# Varying a helical minibinder against a Streptomyces Ig-like domain

A lysine stands on a loop at one edge of this binding site, offering a positive charge, a long hydrocarbon stem and a backbone able to form hydrogen bonds. Beside it stretches a face of β-strands, where small and nonpolar residues lie among further lysines. The target is a bacterial Ig-like domain-containing protein from Streptomyces, and the binder is a 67-residue miniprotein that lays two helices against it.

Target sequence: MATASITVKANHTSVKARESVTLAGHAKDAKTGTKLVLQHMHNGKWTTLHANTTVKKGGVFKLTEKLRTKGTEHLRVSTSDGKTHSPTVTVKVH

Starting binder: MPSPRERLKRRLIRRGFEELDRYEALLDAFEALVAANGGASPRTARRYERRKARVLRRFLFNMPALD

Co-folded model of the target and the binder:
């Protein structure tokens, strides 16, 4: 199985701390049921968060995460094996 | 104040999420129909597939790749 690419957008680019953001996108060539994980940049490293989802028919996915830490969050969606990930989505938390 | 380009991007993103909700509703509706009837005729299945494909295309259009 090979996910060719992942695109993603957030429904909000700015939220208050402890508010949720929803990410949705398309995982090209992914099989239905492929697990995708949410990652954020923490101390220079990508860290996998608890939020995850599975790809639906047609390659679409959606997941929601509460953003707790004020500042600029850098988020991405990745396959569980880490081989394919989306571009970075930036959300300001105030 | 957001630029015209930024306002357009926000509208396309919002519309993309609306189309995704519509897509998910079509998936759920077909699954419910199959469960209730023990299946679906080929004609009904093709109708749902065409509607799903149209909505999916709109979702992908409203989720542009940003360089």
């Amino acid at each position: 199985m090979a996910t060719a690419s992942i695109t993603v957008k957030a429904n909000h680019t700015s939220v208050k701390a402890r508010e949720s953001v929803t990410l949705a996108g398309h995982a090209k060539d992914a099989k239905t049921g492929t697990k995708l994980v949410l990652q954020h940049m923490h101390n220079g490293k990508w860290t996998t968060l608890h939020a995850n989802t599975t790809v639906k028919k047609g390659g679409v996915f959606k997941l929601t995460e509460k953003l707790r830490t004020k500042g600029t969050e850098h988020l991405r969606v990745s396959t569980s094996d880490g081989k394919t990930h989306s571009p970075t989505v930036t959300v300001k938390v105030h | 104040m957001p630029s015209p380009r930024e306002r357009l991007k926000r509208r396309l993103i919002r519309r993309g999420f609306e189309e995704l909700d519509r897509y998910e509703a079509l998936l759920d509706a077909f699954e419910a129909l199959v469960a209730a009837n023990g299946g679906a005729s080929p004609r009904t299945a093709r109708r749902y597939e065409r509607r799903k494909a149209r909505v999916l295309r709109r979702f992908l259009f409203n989720m542009p790749a940003l360089d």

All structures and binding effects here are computed, and none has been tested by experiment. Each variant is built on the best design so far, called the template, and compared with it.

## F59E+L60D

In the binder's second helix, Phe59 rests on target Gly25 and Val60, while Leu60 lies against target His26. The predicted grip of the F59E+L60D variant loosens sharply, and no reliable bound arrangement emerges. Two carboxylates are probably poor substitutes for nonpolar side chains that cover the strands, though the pair cannot tell us which change matters more.

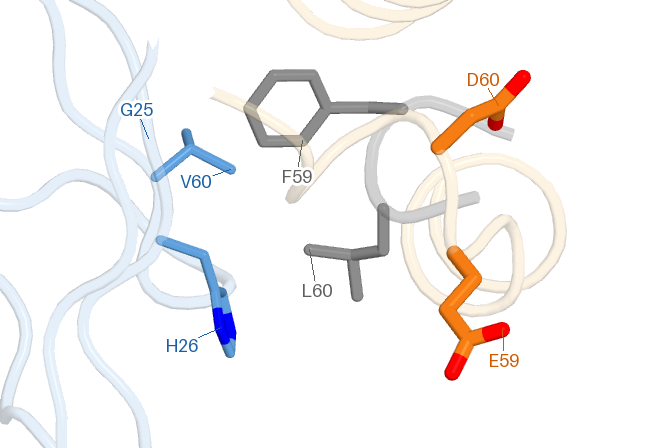
F59E+L60D is overlaid on the earlier pose near target Gly25, His26 and Val60, with old side chains gray, new ones orange and target residues blue. Only one of the repeated predictions is pictured each time, with dashes for its possible hydrogen bonds; a bond that most other predictions lack is treated as absent in the text.

## I13Y

Ile13, in the binder's first helix, only grazes target Lys9, Ala10 and Asn11. Under I13Y, predicted affinity drops steeply. The model finds no convincing complex, perhaps because a large ring does not fit this margin of the interface.

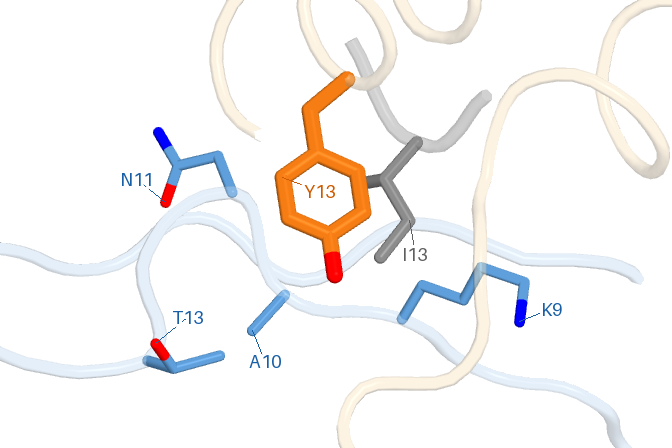
I13Y is shown with target Lys9, Ala10, Asn11 and Thr13.

## I13Q

The same lightly touching Ile13 now becomes glutamine, which is flexible and polar. The variant is computed to be far worse than the template, again without a dependable pose. Bulk alone therefore seems an incomplete explanation, and isoleucine's compact, nonpolar shape may matter more than its faint contacts suggest.

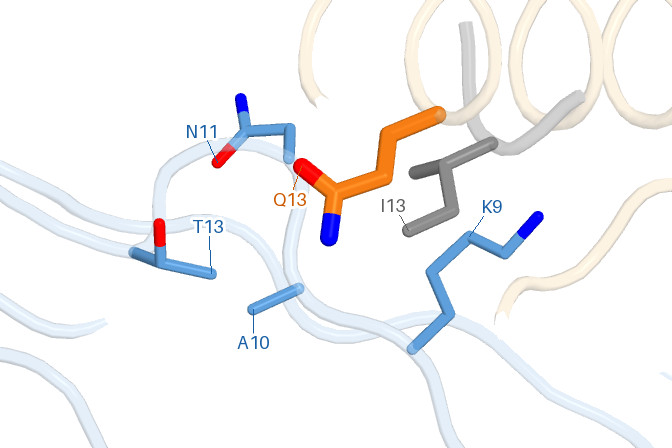
I13Q is shown beside target Lys9, Ala10, Asn11 and Thr13.

## K52H+V55L

Both positions belong to the binder's second helix. Lys52 holds its positive charge near target Lys57, while Val55 has no lasting contact with the target. The K52H+V55L change is predicted to help binding, and this variant becomes the template.

His52 just brushes Lys57, and Leu55 stays clear of the target. Histidine is mostly uncharged at neutral pH, so it plausibly relieves repulsion. Leucine also favors helices more than valine does, and either change could contribute.

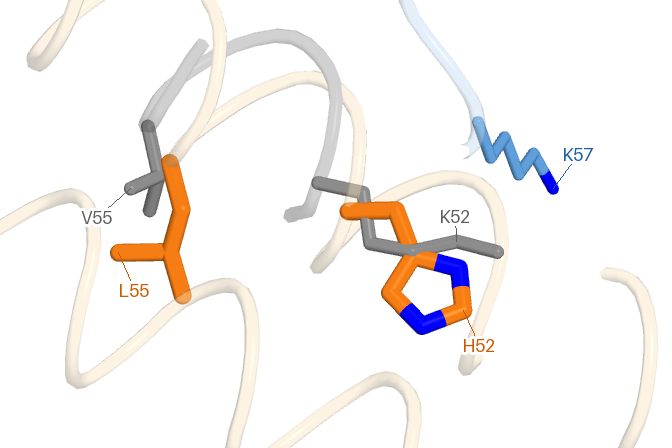
K52H+V55L is shown with target Lys57.

## K9L+F17L

In the first helix, binder Lys9 sits near the like charge of the target's own Lys9. Binder Phe17 spreads across target Lys9, Ala10, Asn11, Thr22, Leu23 and Ala24. The modeled effect of K9L+F17L on binding is strongly unfavorable, with no trustworthy pose. Losing the broad aromatic surface may outweigh any relief of repulsion, but neither change is tested alone.

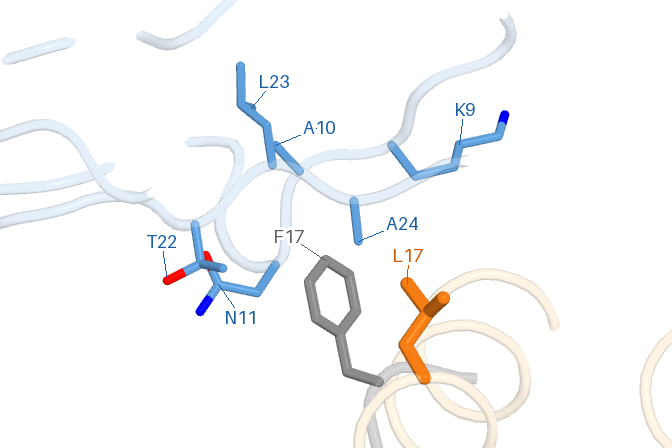
F17L is overlaid on the earlier pose among target Lys9, Ala10, Asn11, Thr22, Leu23 and Ala24.

## L27D

Leu27, farther along the binder's first helix, leans on target Lys56 and Lys57. L27D makes predicted binding much weaker. Asp27 does form a salt bridge with Lys56, but the leucine's packing is gone, and binder Phe17 loses touch with target Lys9 and Leu23. A lysine's stem is a useful nonpolar surface, and covering it seems to be worth more here than pairing with its charge.

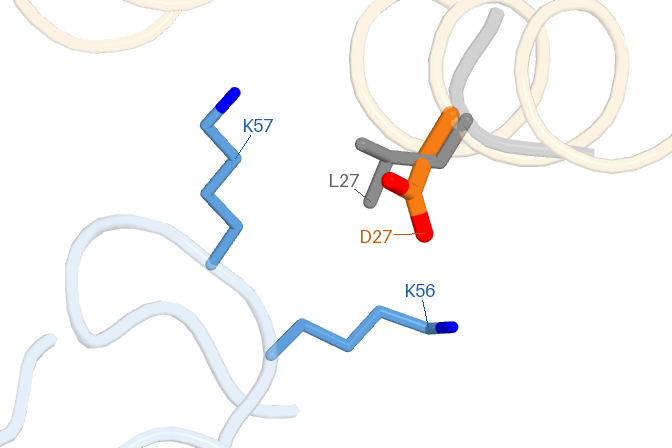
L27D is shown with target Lys56 and Lys57.

## Y23W+D67L

Tyr23 of the binder's first helix hydrogen-bonds to the backbone of target Lys57 and nestles against that residue and Val60. Asp67, at the end of the binder's tail, has no persistent contact. The modeled grip of Y23W+D67L loosens greatly, leaving no credible pose. Tryptophan may crowd the loop, or the tail may miss its negative charge on this lysine-rich surface; the two effects cannot be separated.

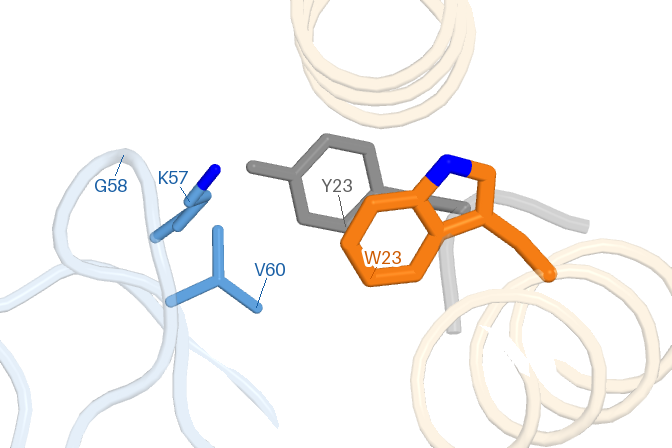
Y23W is shown with target Lys57, Gly58 and Val60.

## F59Q

This variant alters only binder Phe59, the ring lying over target Gly25 and Val60. Under F59Q, expected affinity falls a long way, and the binder finds no well-defined placement. Glycine has no side chain, so it leaves room for a flat ring to settle close to the strand. Neutral glutamine apparently cannot fill that role, which suggests that lost packing also hurt the earlier glutamate variant.

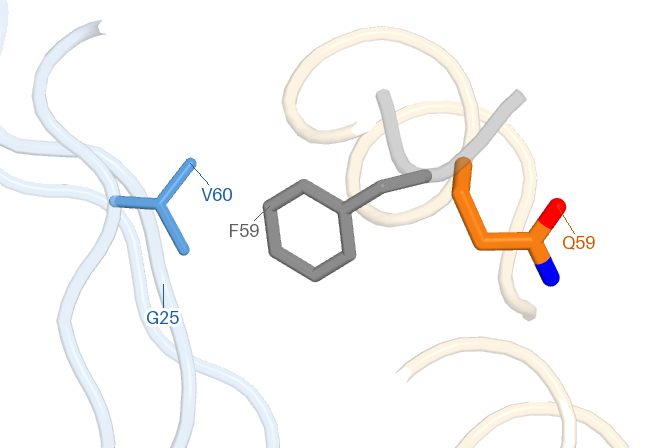
F59Q is shown with target Gly25 and Val60.

## L20K

Leu20, in the binder's first helix, fits against target Val60 and Lys62. Compared with the template, L20K is predicted to bind far worse, and no firm pose is found. The change probably puts a charge into a nonpolar contact while also repelling Lys62.

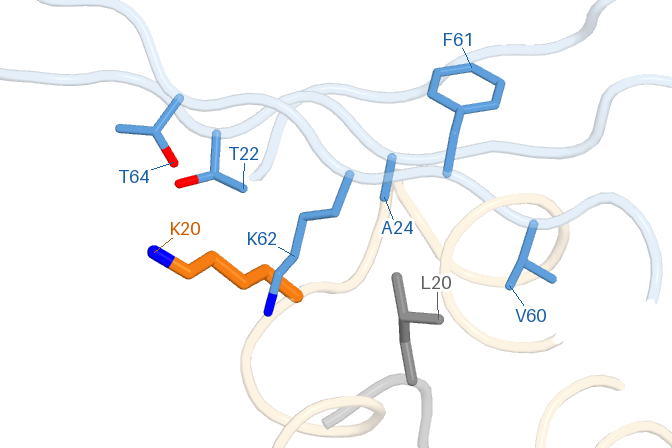
L20K is overlaid on the earlier pose near target Thr22, Ala24, Val60, Phe61, Lys62 and Thr64.

## L66E

Binder Leu66, in the tail, touches target Lys9 in the starting design but has no steady partner in the current template. The L66E change hurts predicted binding badly. Glu66 only skims target Val8 and Lys9, forming no salt bridge, and distant binder Leu27 loses its packing on target Lys56. These small shifts do not readily explain so large a loss.

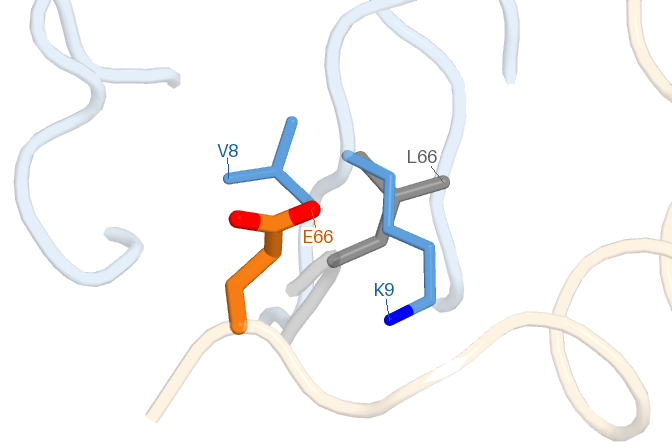
L66E is shown near target Val8 and Lys9, with the old binder overlaid on the new pose.

## M63A

Met63, toward the end of the binder's second helix, lies against target Lys9. The computed effect of M63A on binding is heavily unfavorable, and the complex no longer has a reliable pose. Alanine suits a helix but is probably too short to reach the lysine's stem.

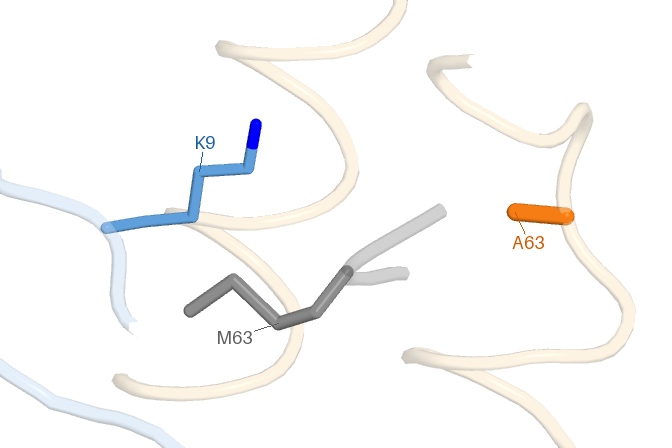
M63A is overlaid on the earlier pose beside target Lys9.

## L66G

Binder Leu66, still without a regular target contact, now loses its side chain altogether. L66G makes modeled binding much weaker, with no convincing bound arrangement. Since glutamate also fares poorly here, leucine may help organize the tail, although the contacts give no direct explanation.

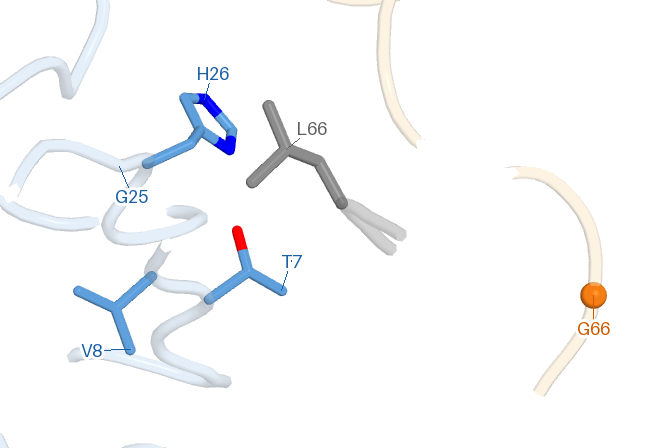
L66G is overlaid on the earlier pose near target Thr7, Val8, Gly25 and His26.

## Y23I

Replacing binder Tyr23 with isoleucine removes the ring that touches target Lys57 and Val60, along with the hydroxyl available to the Lys57 backbone. The predicted grip of the Y23I variant tightens, and it becomes the template.

Ile23 keeps the contact with Val60. Binder His52 now packs against Lys57 and takes over the hydrogen bond to its backbone, while the backbone of binder Leu66 gains a hydrogen bond to target Lys9. The smaller side chain seems to let histidine approach the loop, a reading consistent with the poor showing of the variant carrying bulky Trp23.

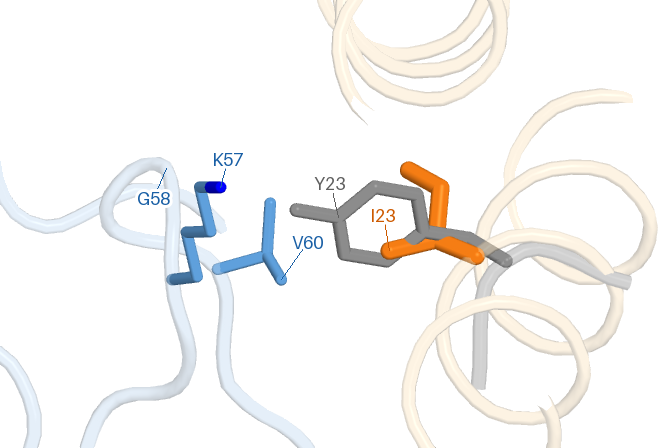
Y23I is shown with target Lys57, Gly58 and Val60.

## I13Q on the Ile23 template

In this template, binder Ile13 lightly touches target Ala10 and Asn11. Under I13Q, predicted affinity goes down, though less drastically than before. This time there is a defined pose, in which Gln13 hydrogen-bonds to the backbone of Ala10. However, binder Phe17 loses its contact with target Leu23, and the bond between binder Leu66 and target Lys9 disappears. The new hydrogen bond apparently does not repay the disturbance around it.

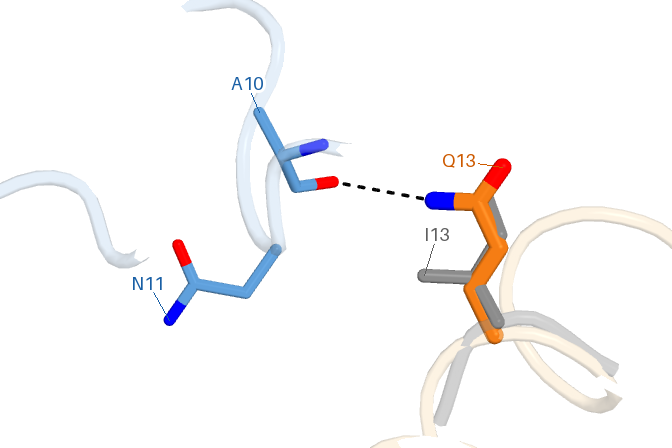
I13Q is shown with target Ala10 and Asn11.

## P64Y

Pro64 sits at the end of the binder's second helix and makes no sustained target contact. P64Y is computed to bind better than the template and is carried forward.

Tyr64 packs against target Thr7 and Lys9 and hydrogen-bonds to both the side chain and backbone of Thr7, while binder Leu66 gives up its backbone bond to Lys9. Tyrosine suits this partly polar strand because it offers both a ring and a hydroxyl. The gain likely comes from extending the interface, though removing proline may also ease the helix end.

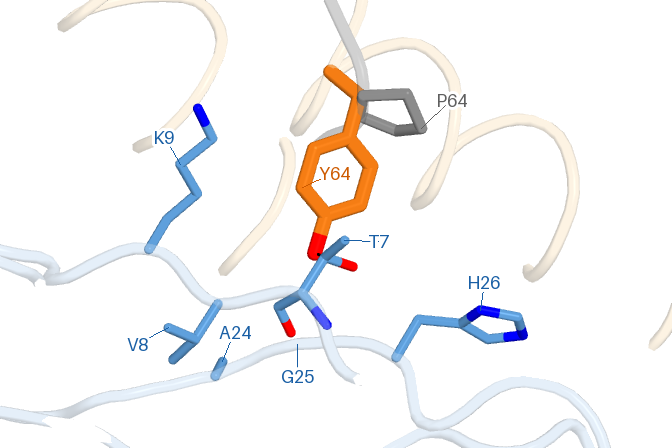
P64Y is shown with target Thr7, Val8, Lys9, Ala24, Gly25 and His26.

## L20K on the Tyr64 template

Binder Leu20 still rests on target Val60 and Lys62. The L20K change is predicted to hurt binding severely, once more leaving no dependable pose. The added contacts elsewhere evidently cannot offset a positive charge in this nonpolar spot.

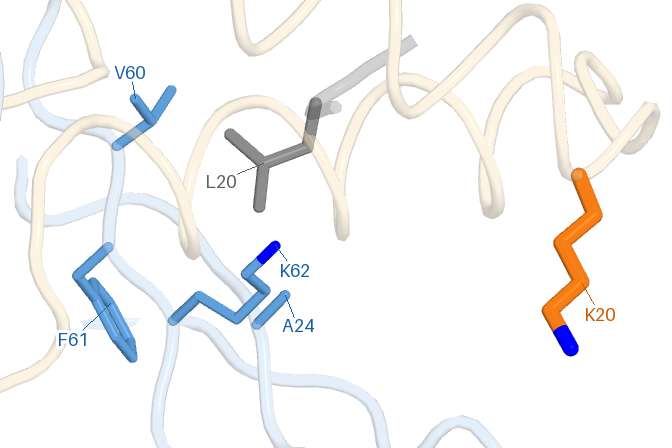
L20K is overlaid on the earlier pose near target Ala24, Val60, Phe61 and Lys62.

## E49R

Glu49, in the binder's second helix, forms a salt bridge with target Lys57 in the starting design but now scarcely reaches it. The modeled effect of E49R on binding is essentially nil, so the template stays. Arg49 has no steady target contact, and the charge reversal is probably tolerated because this position now lies outside the working interface.

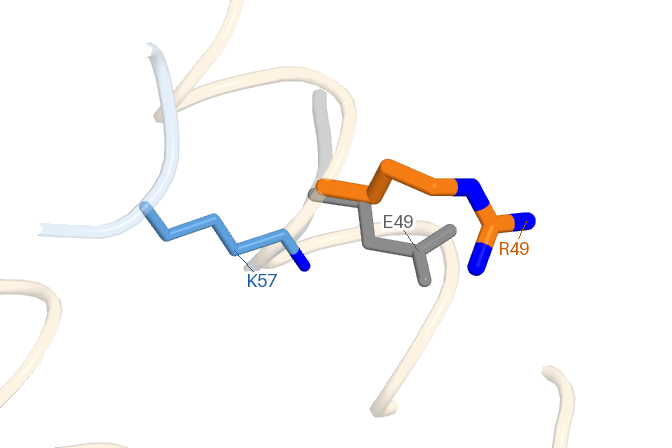
E49R is shown with target Lys57.

## What this target wants from a binder

The best design carries Y23I+K52H+V55L+P64Y. It has a confidently modeled interface and is predicted to bind far better than the starting binder.

Final binder: MPSPRERLKRRLIRRGFEELDRIEALLDAFEALVAANGGASPRTARRYERRHARLLRRFLFNMYALD

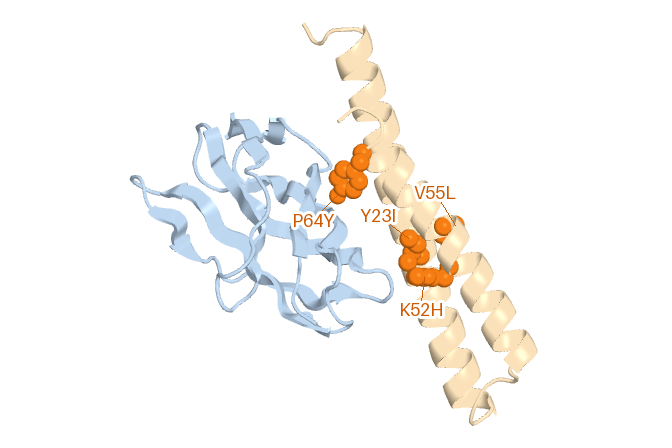
The final complex is shown with the target pale blue, the binder pale orange and the side chains that differ from the start as orange spheres.

The predictions favor nonpolar cover across the strands. Binder Phe59 lies over target Gly25 and Val60, and binder Leu20 over target Val60 and Lys62. Binder Phe17 spans the patch around target Ala10 and Ala24, and binder Leu60 meets target His26, although these two are only changed in pairs.

The target's lysines are favored as packing surfaces, with binder Leu27 against Lys56 and Lys57, and binder Met63 and Ile13 against Lys9. Acidic side chains complement that packing: in the final model, binder Asp21 and Glu24 pair with target Lys62, and binder Asp67 with target Lys9.

At the edges, the predictions favor side chains that both pack and hydrogen-bond. Binder His52 engages target Lys57, apparently given room by the compact Ile23, and binder Tyr64 engages target Thr7.

The changes to avoid are polar or charged replacements at binder positions 20, 27 and 59, a shortened side chain at 63, and the loss of Ile13 or Leu66, which matter more than their modest contacts imply. On this surface, the predictions do not favor a new salt bridge or hydrogen bond that comes at the cost of nonpolar packing.